The binder covers a long stripe of mostly hydrophobic side chains, bordered by charged and polar ones, on the helical surface of a t-SNARE coiled-coil homology domain-containing protein from Bacillaceae.

Target sequence: MIKTDNEHLLKIILERFDKVDLQFDEVLSRLGQIEKSQQKDVKDTLYLISKKVDGIKYDVDYSSEKTGKHDTKINSLEKRIQS

Starting minibinder, 94 residues: SLEAAYERLERYEEMIEALAERAEARKEKNEELKADYIELVDLIKDEEDAEELRAYVKAPSKAIYEEIMEFMAAIDNVAEEVEEILEEVEEEAA

Predicted starting complex, target first:
Amino acid sequence: MIKTDNEHLLKIILERFDKVDLQFDEVLSRLGQIEKSQQKDVKDTLYLISKKVDGIKYDVDYSSEKTGKHDTKINSLEKRIQS
Amino acid sequence: SLEAAYERLERYEEMIEALAERAEARKEKNEELKADYIELVDLIKDEEDAEELRAYVKAPSKAIYEEIMEFMAAIDNVAEEVEEILEEVEEEAA
């Protein structure tokens, strides 16, 4: 009787732990979404502002974006060649 | 075991605190960005453009702010569940 009650309680606690683990998964997913949203907001907002400050800032933003893509591709090729 | 349950609950509380710190950091960053945007908008010579962008920068952070509030609410829900489990474990130890 007492052993059965303890086994039942342990099962309930373990099931609640499983629920908590799922809740943590949701919390981490929301954090990742917030971080992505802030990164996009910064890029979009700075672009709009820079266009208006001196009248022409589009070349700076475009050049920076293209440089990032080229560096990533170059780094990938260098790793493959050096293997 | 009861000892293992206490150890796991302690780990959960540490994770909750760490996530709450991350939430405050995101909130502070959001406010810092808004202030920085306003300083930059003040450099715009055309007043109509400046007014348009002031409205934009004050509004865009609303969606991120709501995401942060929902994140903090989710952390609070986890903390409540962990506290209920702790109370249940302590009743059995008594």

All structures and binding outcomes here are computational estimates, and none has been measured. Each trial mutates the incumbent, the best binder so far, and is compared with it.

Q: Binder F71 rests against target V27, L31 and I34. Would you expect F to A at position 71 to help this binder engage the target?

A: No, it is predicted to hinder engagement severely, and the incumbent stays. The variant cannot be placed reliably on the target, which suggests that this design depends on the ring's hydrophobic contacts.

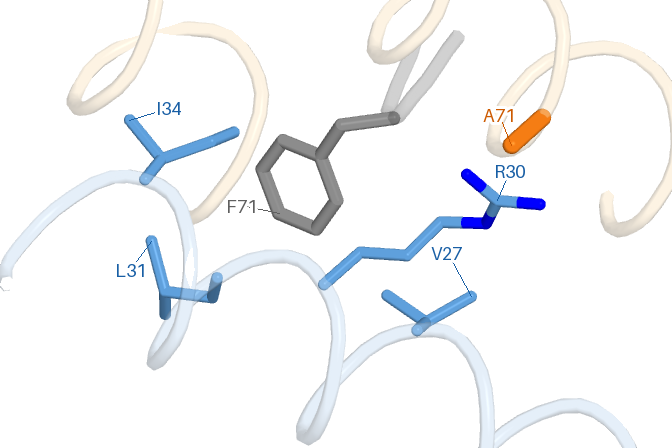
F to A at position 71, laid onto the earlier pose, with the old side chain gray, the new one orange and target V27, R30, L31 and I34 blue. Dashes in these pictures mark polar contacts in a single prediction; the text counts only contacts that most of the models share.

Q: Binder Y37 lies against target T45, L46 and I49. Is there any binding benefit from Y to F at position 37?

A: Yes, a predicted benefit, and the mutation is carried forward. Phenylalanine keeps those contacts and adds target V42. This largely nonpolar patch probably suits a ring with no hydroxyl to bury.

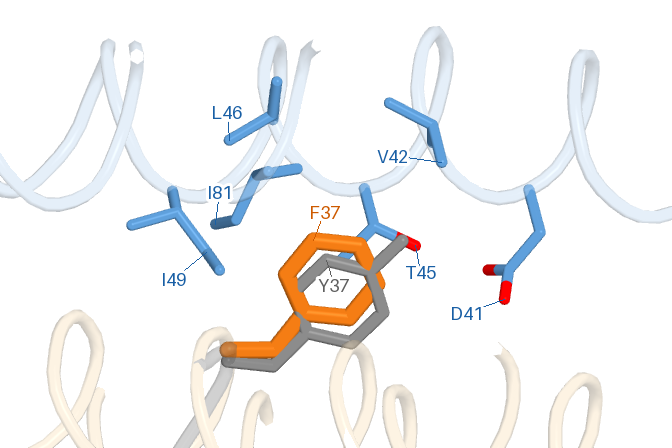
Y to F at position 37, overlaid in the new pose, near target V42, T45, L46 and I49.

Q: Binder E92 touches target L9. How does E to L at position 92 alter the way the binder recognises the target?

A: Predicted recognition is essentially unchanged, so the incumbent stays. Leucine reaches target N6 and L10 as well as L9, but the wider contact apparently adds little by itself.

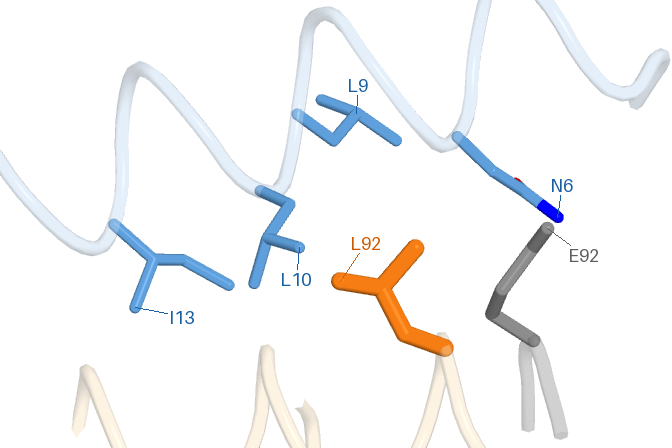
E to L at position 92, with target N6, L9, L10 and I13.

Q: In the incumbent, binder F71 contacts target V27, R30, L31 and I34. Should I expect F to A at position 71 to leave binding intact, or change it?

A: Expect a large change for the worse; the mutation is dropped. Again no dependable bound structure emerges, so binder F37 seems unable to make up for the missing ring.

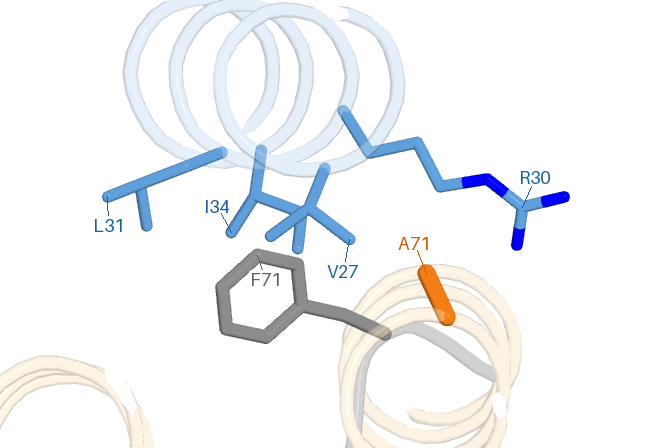
F to A at position 71, laid onto the earlier pose, with target V27, R30, L31 and I34.

Q: Binder L40 touches target I49, L43 grazes target I56, I64 meets target S37, Q38 and D41, and F71 covers the patch around target L31. Would L to E at position 40, L to W at 43, I to V at 64 and F to T at 71 leave it binding any differently from the incumbent?

A: No, essentially no differently in the prediction, and none is kept. The glutamate retains target I49 and forms a salt bridge with target K52, which the tryptophan also touches. Valine makes only faint contact, while threonine holds target R30 and L31. Gains may offset losses, but the effects cannot be separated.

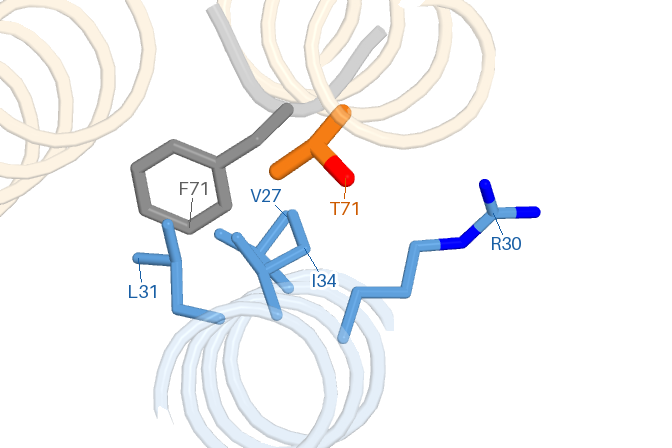
F to T at position 71, with target V27, R30, L31 and I34.

Q: Binder E39 has no steady partner, Y56 lies on target T45 and L48, I68 meets target I34, and I75 brushes target V27. Would you expect E to K at position 39, Y to A at 56, I to P at 68 and I to V at 75 to help engagement?

A: No, they are predicted to hinder it greatly and are discarded. Neither lysine nor alanine finds a lasting contact, while proline and valine only graze target I34 and V27, respectively. Losing the tyrosine's packing and putting proline in a helix are both plausible causes.

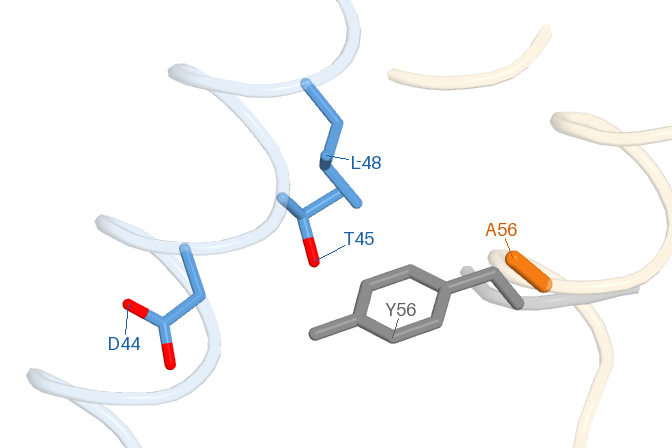
Y to A at position 56, with target D44, T45 and L48.

Q: Binder A5 touches target F17, E81 pairs with target R16 and K19, E88 with target R16, and E92 touches target L9. Is there any binding benefit from A to M at position 5, E to N at 81, and E to L at both 88 and 92?

A: Yes, a predicted benefit, and this becomes the incumbent. Methionine adds target I13, asparagine hydrogen-bonds to target Q23, and both leucines cover target L9 and I13. Hydrophobic burial may outweigh the lost salt bridges, though no single mutation can take the credit; the one at 92 was neutral alone.

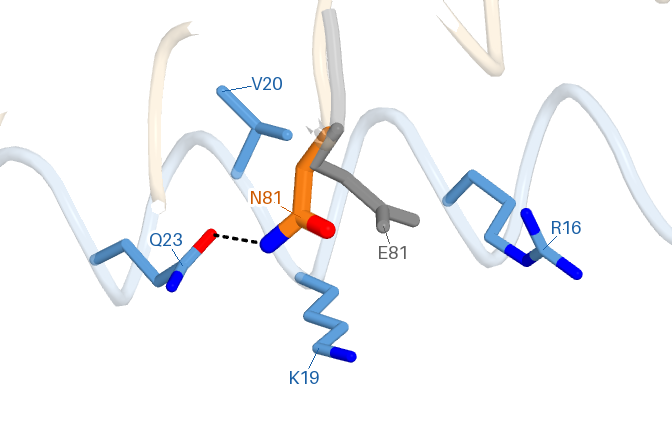
E to N at position 81, with target R16, K19, V20 and Q23.

Q: Binder R22 leans on target L31. How does R to L at position 22 alter recognition?

A: Modelled recognition is about the same, and arginine stays. Leucine scarcely reaches target L31, but binder L19 picks up target V27, perhaps compensating.

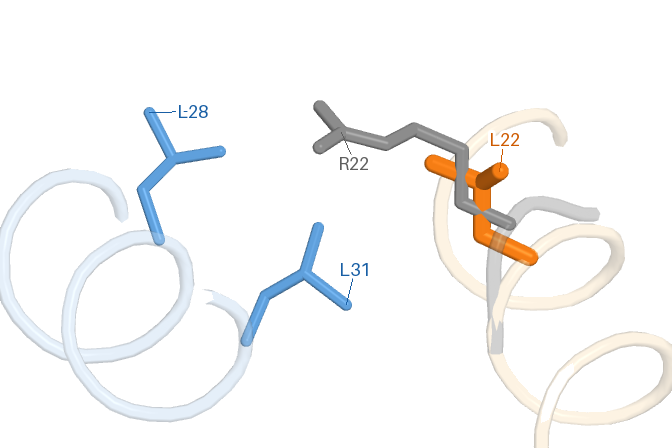
R to L at position 22, with target L28 and L31.

Q: Binder R8 touches target F17 and forms a salt bridge with target D21. Should I expect R to K at position 8 to leave binding intact, or change it?

A: Expect it to stay intact; the incumbent remains. Lysine makes both contacts, presumably because it too is long and positively charged.

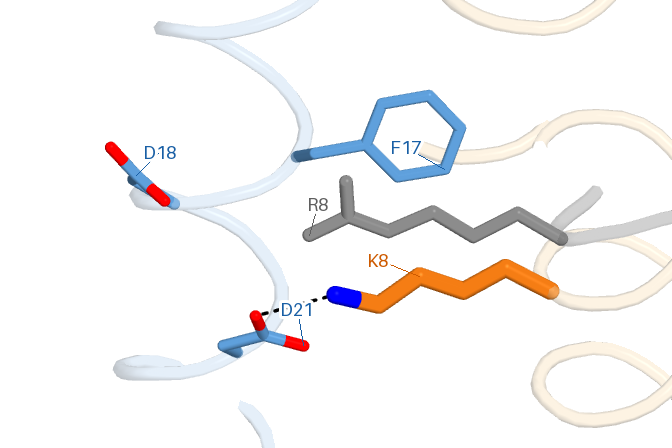
R to K at position 8, with target F17, D18 and D21.

Q: Binder M15 touches target F24, F37 sits among target V42, T45, L46, I49 and I81, D49 pairs with target K52, and L53 meets target L48, I49 and K52. Would M to V at position 15, F to I at 37, D to Q at 49 and L to W at 53 leave it binding any differently?

A: Yes, it is predicted to bind more weakly, and the set is dropped. Valine and tryptophan keep their predecessors' partners, but isoleucine retains only target T45 and glutamine loses the salt bridge. Either loss could contribute.

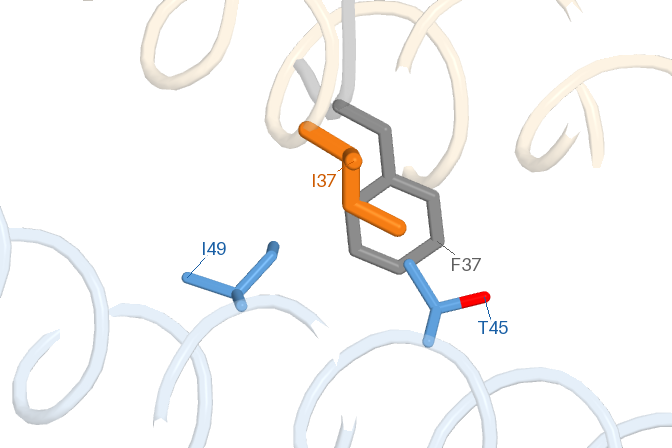
F to I at position 37, overlaid in the new pose, with target T45 and I49.

Q: Binder R26 forms a salt bridge with target E35 and hydrogen-bonds to target Q38. Would you expect R to Y at position 26 to help engagement?

A: No, predicted engagement seems unaffected, so arginine stays. Tyrosine lies across target L31, I34, E35 and Q38 and hydrogen-bonds to that glutamate, apparently an even trade of charge pairing for packing.

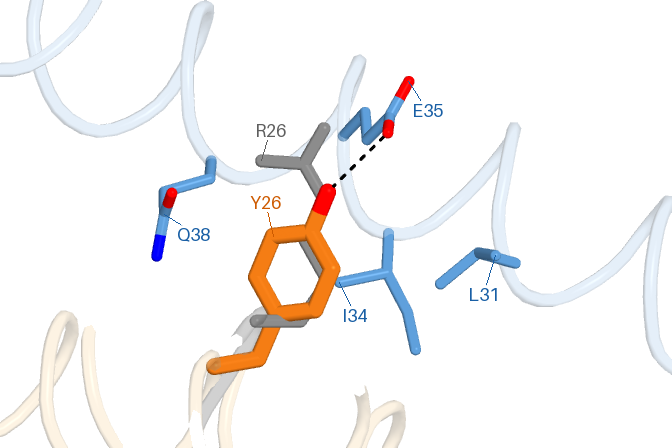
R to Y at position 26, with target L31, I34, E35 and Q38.

Q: Binder Y12 nestles among target F17, V20 and F24, hydrogen-bonding to target D21 and the backbone of F17. Any binding benefit from Y to F at position 12?

A: No benefit and no harm are predicted, and tyrosine stays. The hydrogen bonds go while the packing survives, suggesting that the ring matters more than its hydroxyl.

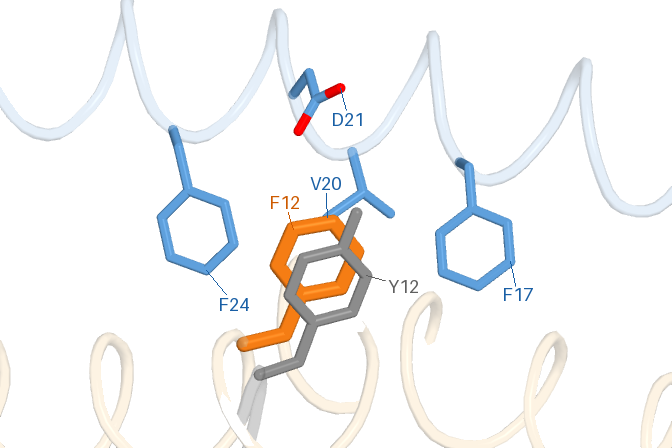
Y to F at position 12, with target F17, V20, D21 and F24.

Q: Binder N81 hydrogen-bonds to target Q23. How does N to Q at position 81 alter recognition?

A: Computed recognition is effectively unchanged, and the incumbent stands. Glutamine makes the same bond, so either amide seems to fit.

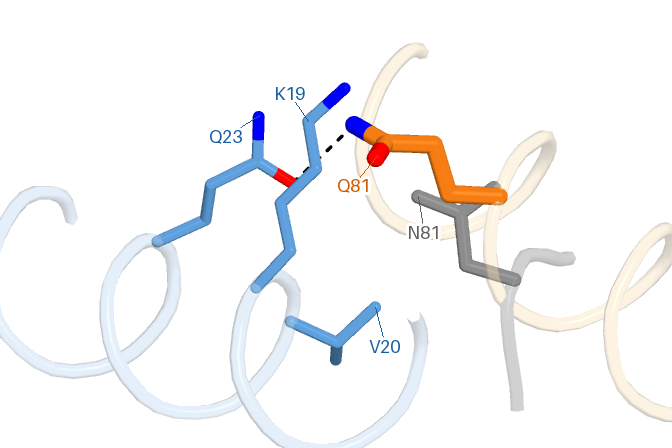
N to Q at position 81, with target K19, V20 and Q23.

Q: Binder L9 presses against target F17. Should I expect L to F at position 9 to leave binding intact, or change it?

A: It is predicted to leave binding intact, and leucine is retained. The ring also meets target F17, but its extra bulk finds no new partner, which may be why nothing is gained.

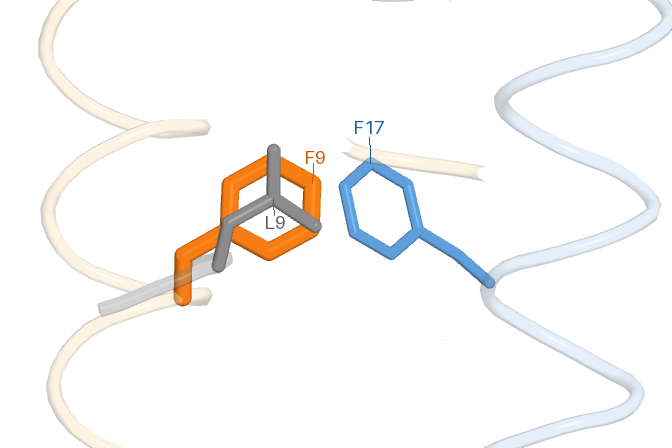
L to F at position 9, with target F17.

Q: Binder F71 still contacts target V27, R30, L31 and I34. Would F to A at position 71 leave the binder binding any differently from the present incumbent?

A: Yes, it is predicted to bind more strongly, and the mutation is carried forward. Alanine hardly touches the patch, but binder L19 gains target V27 and L31, and binder L43 gains target I74. Perhaps the mutations at 5, 81, 88 and 92, absent when this change did so badly, now anchor the binder well enough for it to settle without the ring.

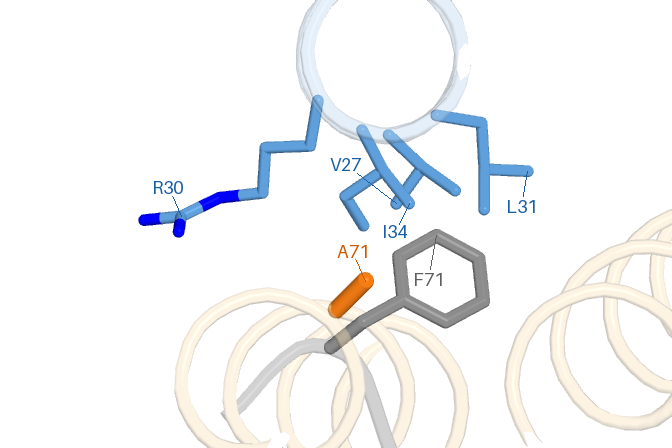
F to A at position 71, with target V27, R30, L31 and I34.

Q: Binder R8 still touches target F17 and pairs with target D21. Would you expect R to F at position 8 to help engagement?

A: No, modelled engagement seems unaffected, and arginine stays. Phenylalanine keeps target F17 and gives up the salt bridge, which therefore looks dispensable.

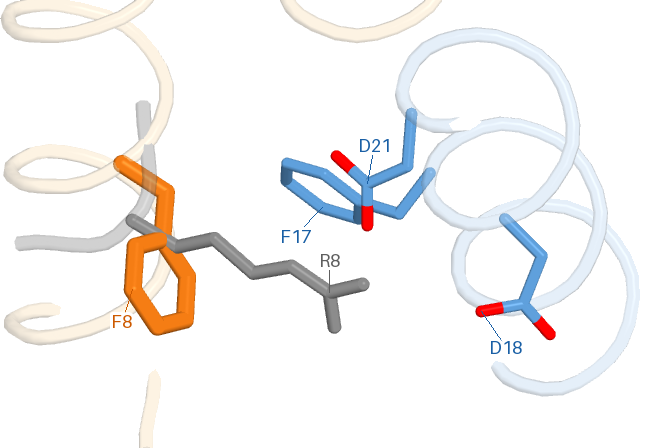
R to F at position 8, with target F17, D18 and D21.

Q: Binder R8 engages target F17 and D21, R22 engages target L31 and E35, L40 meets target I49, I74 and L77, and V82 touches target V20. Any binding benefit from R to F at position 8, R to A at 22, L to F at 40 and V to Y at 82?

A: None. The set is a predicted liability and is dropped. Both arginines' salt bridges disappear, position 40 loses target I74, and tyrosine finds no stable contact. The mutation at 8 was neutral alone, so the cost probably lies with the others or the combination.

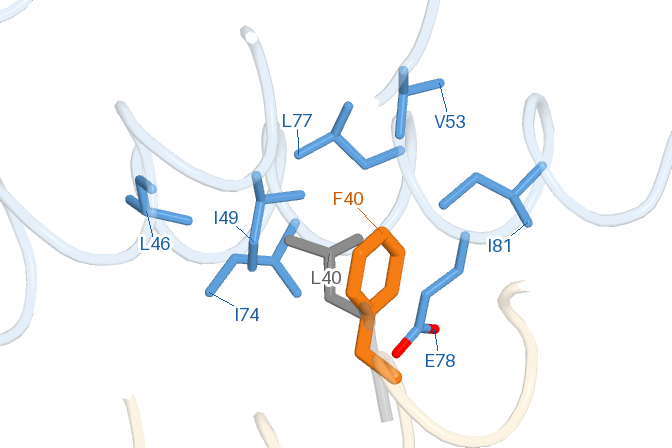
L to F at position 40, with target L46, I49, V53, I74 and L77.

Q: Binder E67 rests on target I34. How does E to D at position 67 alter recognition?

A: Predicted recognition is much the same, and glutamate stays. Aspartate still reaches target I34, so the extra length seems unnecessary.

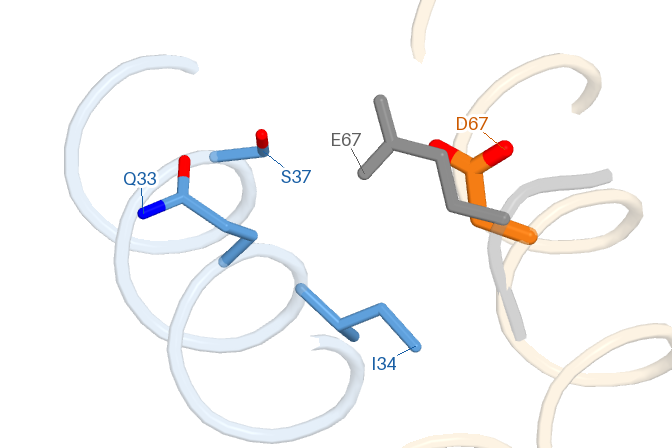
E to D at position 67, with target Q33, I34 and S37.

The best design overall carries M5, F37, A71, N81, L88 and L92, and is predicted to bind far better than the start.

Final sequence: SLEAMYERLERYEEMIEALAERAEARKEKNEELKADFIELVDLIKDEEDAEELRAYVKAPSKAIYEEIMEAMAAIDNVAENVEEILELVEELAA

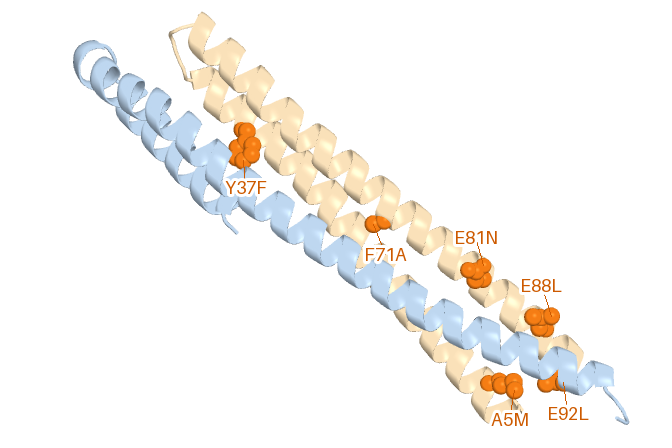
The final complex, with the target pale blue, the binder pale orange and side chains that differ from the start as orange spheres.

The predictions favor hydrophobic coverage along the target's whole stripe. Binder position 37 does best with phenylalanine against target V42, L46 and I49, and position 12 accepts tyrosine or phenylalanine against target F17, V20 and F24. Methionine at 5 and leucines at 88 and 92, around target L9, I13 and F17, are favored as a group with an amide at 81 facing target Q23. Position 71 depends on context: alanine is far worse than phenylalanine without that group, and better with it.

Binder positions 8, 9, 22, 26 and 67 tolerate the single mutations tried. The predictions disfavor combinations that strip the ring from 37 or 56, put proline in the helix at 68, or place bulky aromatics at 40 and 82, although none of those mutations is tested alone.